# A helical minibinder against a phytoplasma DUF2963 protein

Our target is a DUF2963 domain-containing protein from Phytoplasma australiense: MQKIKKQRNRYAEDIIEYDPTTGNKTKLIRHRRGGSKLFIKEYHPETSNLIQAIYFYPNGTKYVYIYDSQTGRRIKRTIYNKDNTIRHNQHFN

Our starting design is a 93-residue minibinder: SKEEDKKRIKMLKEAKKAVKKAIKAAPKFSKEELEEAIEIVEELLEEFEDLYMIPDQSDESFDLIEEVNDLMAELLTKLYDLYKEAKEAEAAQ

The predicted pose of the binder on its target:
Amino acid sequence: MQKIKKQRNRYAEDIIEYDPTTGNKTKLIRHRRGGSKLFIKEYHPETSNLIQAIYFYPNGTKYVYIYDSQTGRRIKRTIYNKDNTIRHNQHFN
Amino acid sequence: SKEEDKKRIKMLKEAKKAVKKAIKAAPKFSKEELEEAIEIVEELLEEFEDLYMIPDQSDESFDLIEEVNDLMAELLTKLYDLYKEAKEAEAAQ
Repeated sequence: MQKIKKQRNRYAEDIIEYDPTTGNKTKLIRHRRGGSKLFIKEYHPETSNLIQAIYFYPNGTKYVYIYDSQTGRRIKRTIYNKDNTIRHNQHFN
Repeated sequence: SKEEDKKRIKMLKEAKKAVKKAIKAAPKFSKEELEEAIEIVEELLEEFEDLYMIPDQSDESFDLIEEVNDLMAELLTKLYDLYKEAKEAEAAQ
């Protein structure tokens, strides 16, 4: 069973999901008070490392970062246009 | 606190000016300067995530956080576009 917690102030709301087995945070979604997303972050349920982050910017571009779940190292960065075509990408080693 | 809020507003106004200057200067950056600037702006954007959720901050402080964050995203996108152009120019030689 997935646990969900909401935290909000006048400006933003966080929605936090937890793994039912480990109790660790697995997802963080932040919204502006108008409902549009600011970012979505996903975490590995056992290591707690960030494994993916998606940032949403006002011009419609999205920045997607992928990380290694065991080391926490950045693996890839992709920037998407509003229409979801790739604007830039980069692989890190 | 009111003192922390005032200090943050001062810092944010200074950051706003610095980001606007960087946006204007970016077309003059070398490929290496673009790489460095991209990393700096990405780190700053990550640091700004915590600022959104500060309790008891004034509307002025929050509005400045959003404004500076949006300017940094604009700068980051511009830096990536310029970096792509610089890489393509090198490959054409």

The site consists mostly of strands, rich in arginine and tyrosine, with a few adjoining loops. Binder helices 2 and 3 lie against it. Every structure and binding effect here is computed, not measured. Substitutions are always in the binder, and each trial begins from the running best.

## Helix 3 and the patch around target His88

Trial 1 takes glutamate 66 to aspartate, tyrosine 80 to tryptophan, aspartate 81 to phenylalanine and lysine 84 to glutamine. One would expect this variant to bind far more weakly than the start. No reliable complex emerges. Binder Asp81 pairs with target Arg87 and hydrogen-bonds to His88, which a phenylalanine side chain cannot do, but any of the substitutions could be responsible.

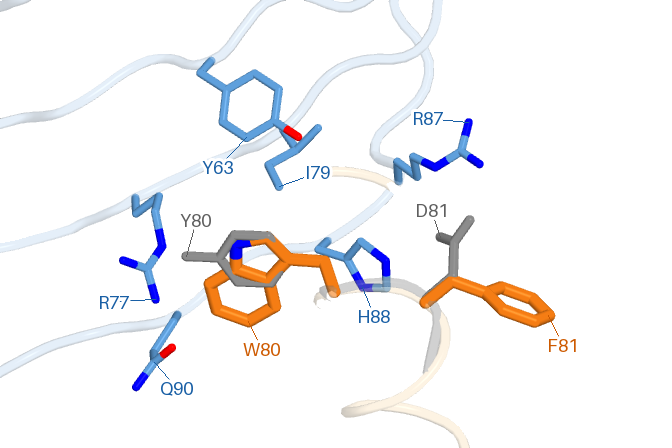
Tyrosine 80 to tryptophan and aspartate 81 to phenylalanine, overlaid on the earlier pose near target Arg87 and His88, with old side chains gray, new ones orange and target residues blue. In every panel, a dashed line is a polar contact in that particular model; the text goes by what most predictions agree on, which may be fewer bonds.

Trial 2 combines glutamate 46 to isoleucine, tyrosine 52 to phenylalanine, aspartate 70 to methionine and tyrosine 80 to glycine. Against the running best, the prediction is much weaker binding. The pose is uncertain. Methionine cannot keep binder Asp70's salt bridge to target Arg32, and glycine removes a ring nestled among target Tyr63, Arg77, Ile79 and His88.

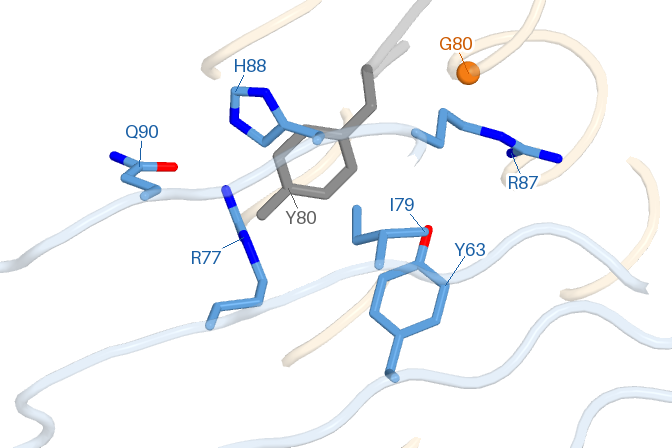
Tyrosine 80 to glycine, with target Tyr63, Arg77, Ile79 and His88.

Trial 3 brings glutamate 46 to tyrosine, tyrosine 52 to phenylalanine, tyrosine 80 to lysine and lysine 84 to tyrosine. Here's the takeaway: predicted binding deteriorates sharply. Again we have no trustworthy pose. Lysine would put positive charge beside target Arg77, so repulsion is one possible contributor.

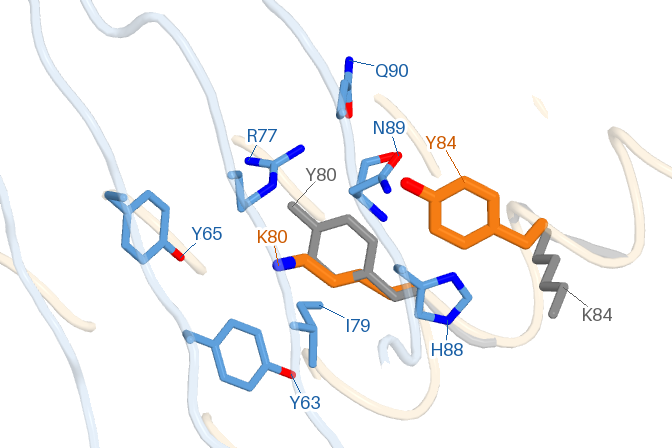
Tyrosine 80 to lysine and lysine 84 to tyrosine, overlaid on the earlier pose near target Arg77 and His88.

Trial 4 changes glutamate 42 to asparagine, alanine 73 to leucine, leucine 76 to methionine and aspartate 81 to asparagine. In the computation, this appears to compromise binding severely. The binder cannot be placed with confidence. The asparagines neutralize acids that pair with target Arg74, Arg77 and Arg87, which could be costly on so basic a surface.

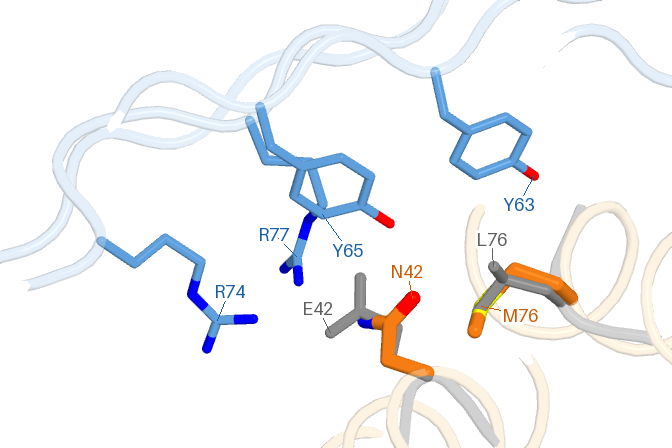
Glutamate 42 to asparagine and leucine 76 to methionine, overlaid on the earlier pose near target Tyr63, Tyr65, Arg74 and Arg77.

Trial 5 is simply tyrosine 80 to histidine. One would expect it to bind far more tightly than the running best, so we carry it forward. Histidine still rests against target Tyr63, Arg77, Ile79 and His88, though the hydrogen bonds to Arg77 and His88 disappear. Perhaps the smaller polar ring fits more comfortably; the contacts alone don't explain the gain.

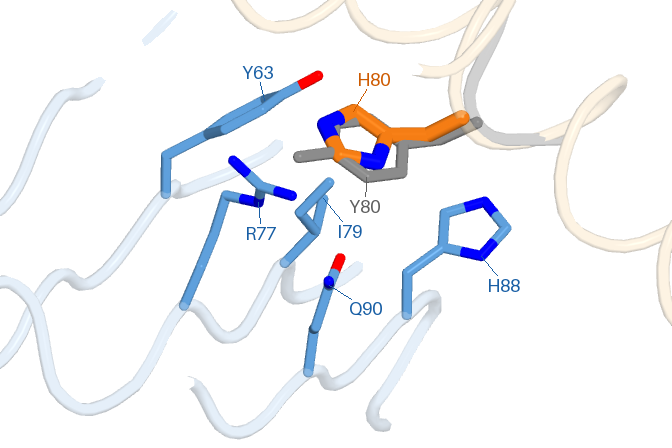
Tyrosine 80 to histidine, among target Tyr63, Arg77, Ile79 and His88.

## The end of helix 2 and the target's Tyr11 loop

Trial 6 pairs methionine 53 to tryptophan with aspartate 81 to asparagine. Versus the running best, modelled binding is much weaker. Tryptophan keeps methionine's contacts with target Asp14 and Arg30 and extends over Gln7 to Asn9. But binder Asn81 merely grazes target Arg87, without the former salt bridge or the bonds to His88. That loss may outweigh the added packing.

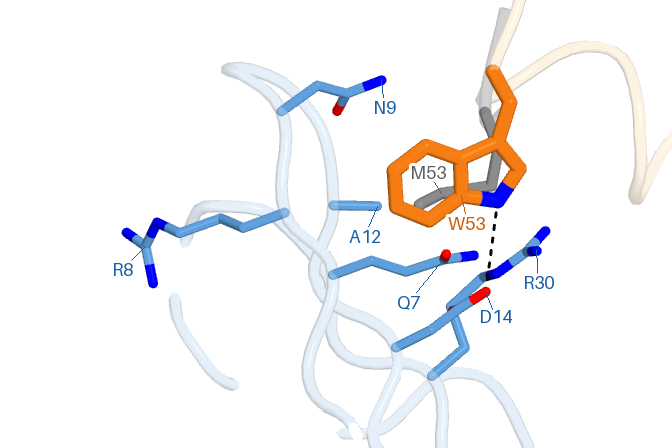
Methionine 53 to tryptophan, near target Gln7, Asn9, Asp14 and Arg30.

Trial 7 takes methionine 53 to aspartate, phenylalanine 62 to tyrosine, lysine 84 to phenylalanine and lysine 87 to alanine. The takeaway: predicted binding deteriorates. Binder Asp53 trades packing for a salt bridge to target Arg30, and binder Tyr62 adds a hydrogen bond to the backbone of target Tyr11. The new polar bonds may not repay methionine's lost packing.

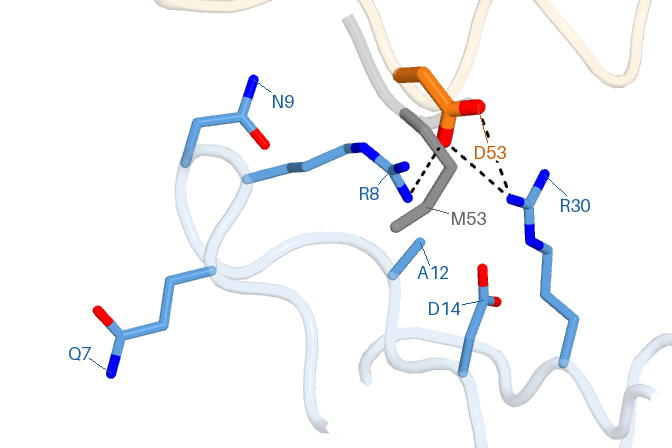
Methionine 53 to aspartate, near target Asp14 and Arg30.

Trial 8 combines glutamate 39 to valine and aspartate 59 to glutamate. By prediction, this appears to boost binding, and both are carried forward. Valine gives up salt bridges to target Arg74 and Arg77. The longer acid at binder position 59 switches from target Arg10 to Arg33 and packs against Tyr11. That reach may help, though neither substitution is tested alone.

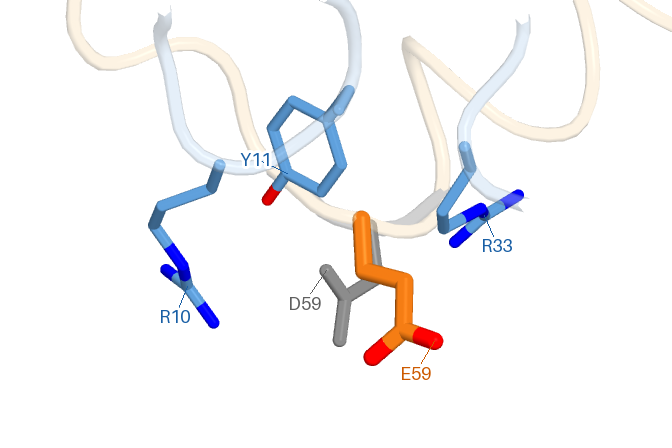
Aspartate 59 to glutamate, with target Arg10, Tyr11 and Arg33.

Trial 9 tries phenylalanine 62 to isoleucine and lysine 84 to threonine. One would expect far weaker binding than the running best. Isoleucine still touches target Tyr11 and Arg33, and threonine hydrogen-bonds to target His88. However, binder Gln57 and Glu59 each lose some hold on Tyr11, suggesting that a flat ring supports this corner better than a branched chain.

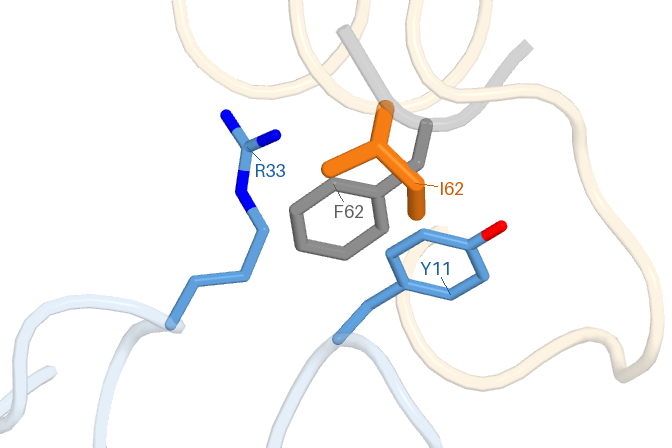
Phenylalanine 62 to isoleucine, beside target Tyr11 and Arg33.

## Binder positions 80 to 84 and their neighbours

Trial 10 isolates lysine 84 to phenylalanine. Versus the running best, computed binding is about equivalent, and lysine stays. The ring keeps contact with target His88 and adds Gln90, while binder Met53 and His80 lose some packing. These changes may cancel.

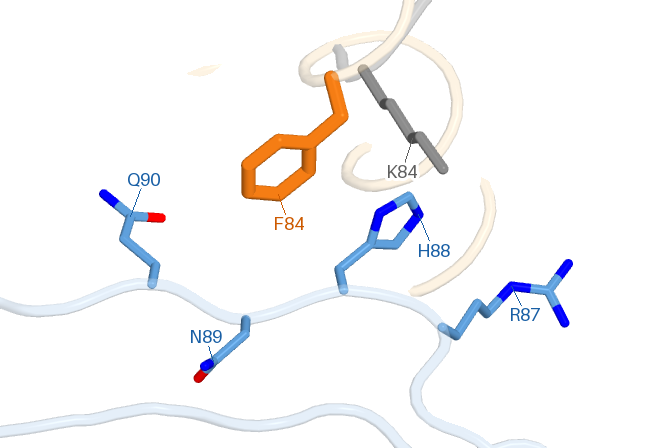
Lysine 84 to phenylalanine, near target His88 and Gln90.

Trial 11 changes glutamate 42 to phenylalanine, methionine 53 to threonine, serine 58 to tyrosine and histidine 80 to tryptophan. Here's the takeaway: predicted binding deteriorates greatly. The whole pose shifts. Binder Phe42 packs against target Arg77 and Ile79 but cannot keep glutamate's salt bridges. Binder Thr53 loses steady contact, Trp80 retains only target His88, and binder Glu49 lets go of target Arg30, Phe39 and Lys41.

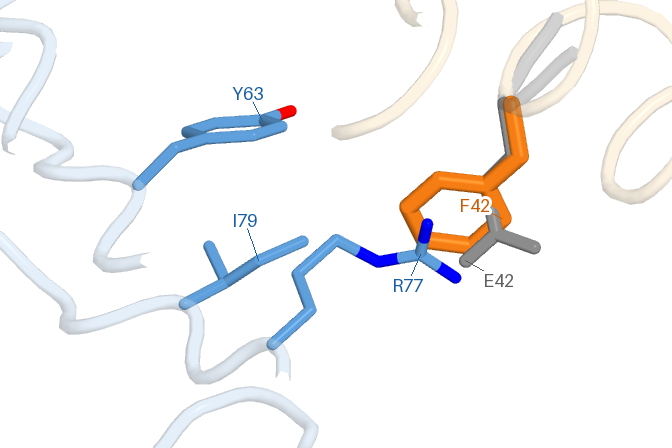
Glutamate 42 to phenylalanine near target Arg77 and Ile79, with the old binder overlaid on the new pose.

Trial 12 brings aspartate 63 to histidine, leucine 76 to valine, histidine 80 to leucine and aspartate 81 to glutamate. In the model, this appears to compromise binding. Binder His63 drops the salt bridge to target Arg33, and binder Leu80 misses target Tyr63 and Ile79. Binder Glu81 keeps target Arg87 but loses the hydrogen bonds to His88, so an acid's length may matter as well as its charge.

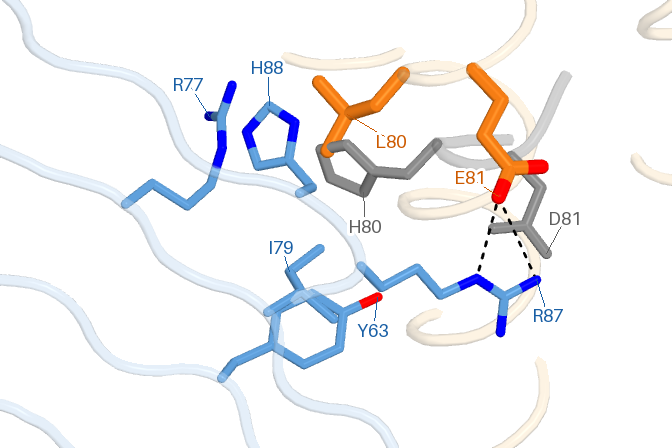
Histidine 80 to leucine and aspartate 81 to glutamate, near target Arg77, Ile79, Arg87 and His88.

## Across the face of the sheet

Trial 13 takes glutamate 66 to tyrosine, aspartate 70 to tryptophan, alanine 73 to methionine and leucine 76 to isoleucine. One would expect this variant to bind much more weakly. No dependable pose results. It removes acids paired with target Arg33 and Arg32, and may crowd target Tyr57, where alanine sits.

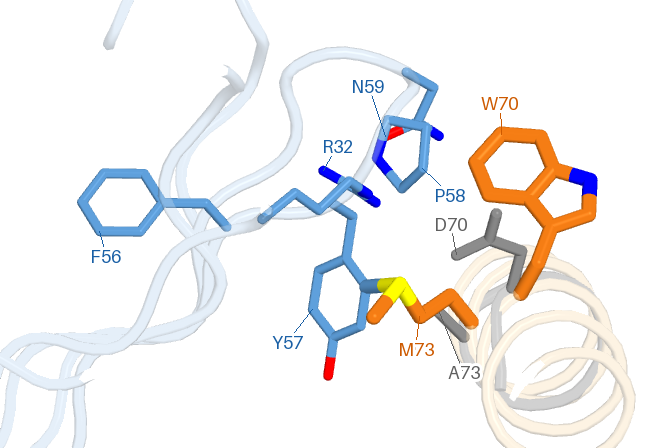
Alanine 73 to methionine and aspartate 70 to tryptophan, near target Arg32, Tyr57 and Pro58.

Trial 14 pairs methionine 53 to glutamate with histidine 80 to asparagine. Versus the running best, the prediction is far weaker binding. Glutamate pairs with target Arg30 but abandons methionine's packing, echoing trial 7. Asparagine hydrogen-bonds to target Arg77 and stays against Ile79 and His88, while leaving Tyr63. This trial cannot separate their effects.

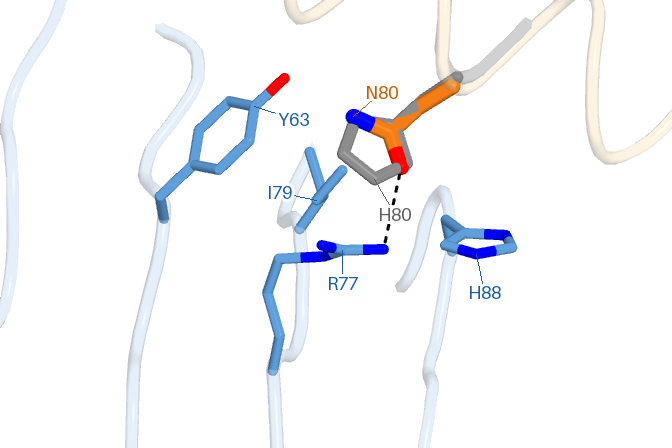
Histidine 80 to asparagine, among target Tyr63, Arg77, Ile79 and His88.

Trial 15 combines glutamate 49 to methionine, methionine 53 to tryptophan, alanine 73 to phenylalanine and aspartate 81 to glycine. The takeaway: modelled binding deteriorates steeply. The placement is unreliable. Among other things, methionine cannot reproduce binder Glu49's salt bridge to target Lys41, and glycine has no acid to offer target Arg87.

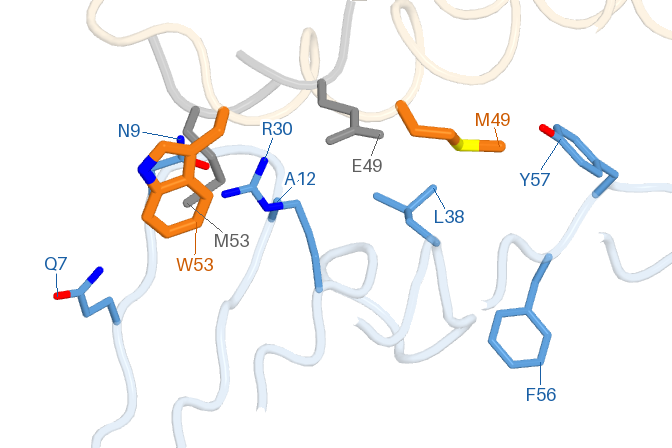
Methionine 53 to tryptophan and glutamate 49 to methionine, near target Asn9, Ala12, Arg30 and Leu38.

Trial 16 tries leucine 45 to asparagine and leucine 76 to arginine. Computationally, this appears to compromise binding badly. No convincing complex forms. Binder Leu76 lies against target Tyr63, and Leu45 only brushes target Tyr57. Making both polar might disturb the interface or the packing between the binder's own helices.

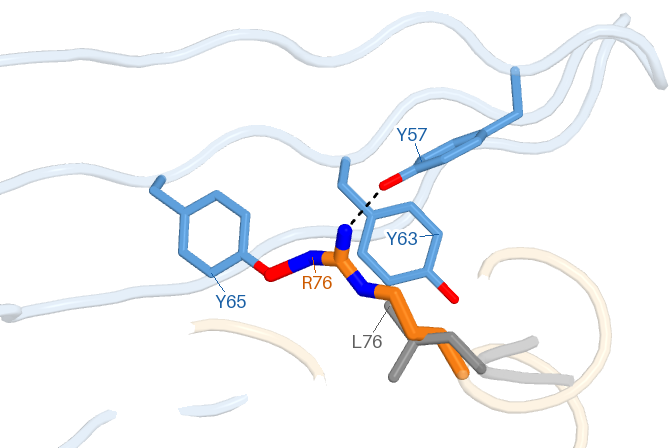
Leucine 76 to arginine, near target Tyr57, Tyr63 and Tyr65.

Trial 17 changes proline 55 to aspartate, asparagine 69 to tyrosine, histidine 80 to asparagine and lysine 84 to phenylalanine. One would expect tighter binding than the running best, and all are kept. Binder Tyr69 packs against target Leu38 and Tyr57, where asparagine made no lasting contact. Binder Asn80 hydrogen-bonds to target Arg77, Phe84 covers target His88, Asn89 and Gln90, and Asp55 skims target Asn9 and Arg10. The new tyrosine is a plausible contributor, but credit belongs to the set. Since Asn80 is compatible with a gain, suspicion in trial 14 leans toward replacing methionine.

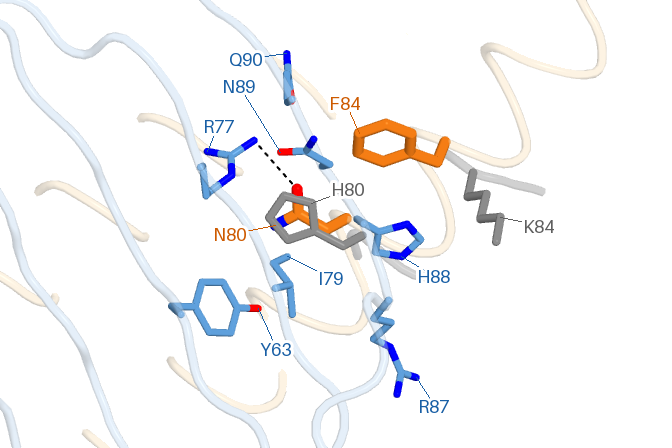
Histidine 80 to asparagine and lysine 84 to phenylalanine, near target Arg77, Ile79, His88 and Gln90.

## What this target wants

The best design overall comes from trial 17: SKEEDKKRIKMLKEAKKAVKKAIKAAPKFSKEELEEAIVIVEELLEEFEDLYMIDDQSEESFDLIEEVYDLMAELLTKLNDLYFEAKEAEAAQ

It carries Val39, Asp55, Glu59, Tyr69, Asn80 and Phe84, and is predicted to bind far better than the start, with a confidently modelled interface.

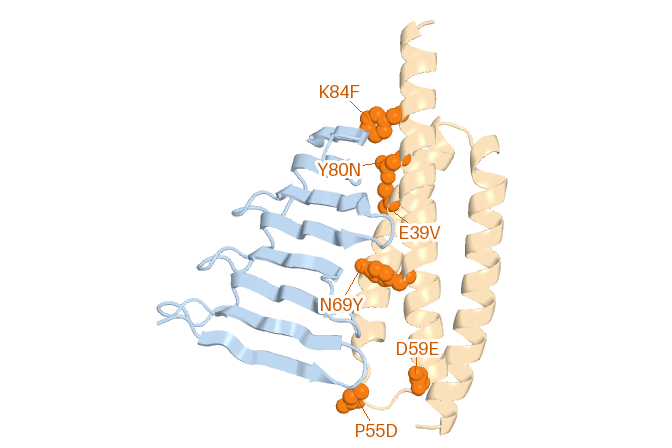
The final complex, with the target pale blue, the binder pale orange and side chains that differ from the start as orange spheres.

The predictions favor acids matched to the target's basic residues: binder Glu42 for Arg74 and Arg77, Glu49 for Lys41, Glu59, Asp63, Glu66 and Asp70 for Arg32 and Arg33, and Asp81 for Arg87 and His88. The acid at binder position 39 appears dispensable.

They also favor packing between those charges: binder Met53 against target Ala12 and Arg30, Phe62 against Tyr11, Tyr69 against Leu38 and Tyr57, a small Ala73 against Tyr57, and Leu76 against Tyr63. Binder position 80 does best with a compact polar side chain, histidine or, in the right company, asparagine. Position 84 accepts lysine or phenylalanine.

The predictions discourage replacing binder Asp81 or Met53, enlarging Ala73, stripping the acids at positions 42, 49 and 70, and putting tryptophan or lysine at 80. These warnings come from combined substitutions, so each remains an inference.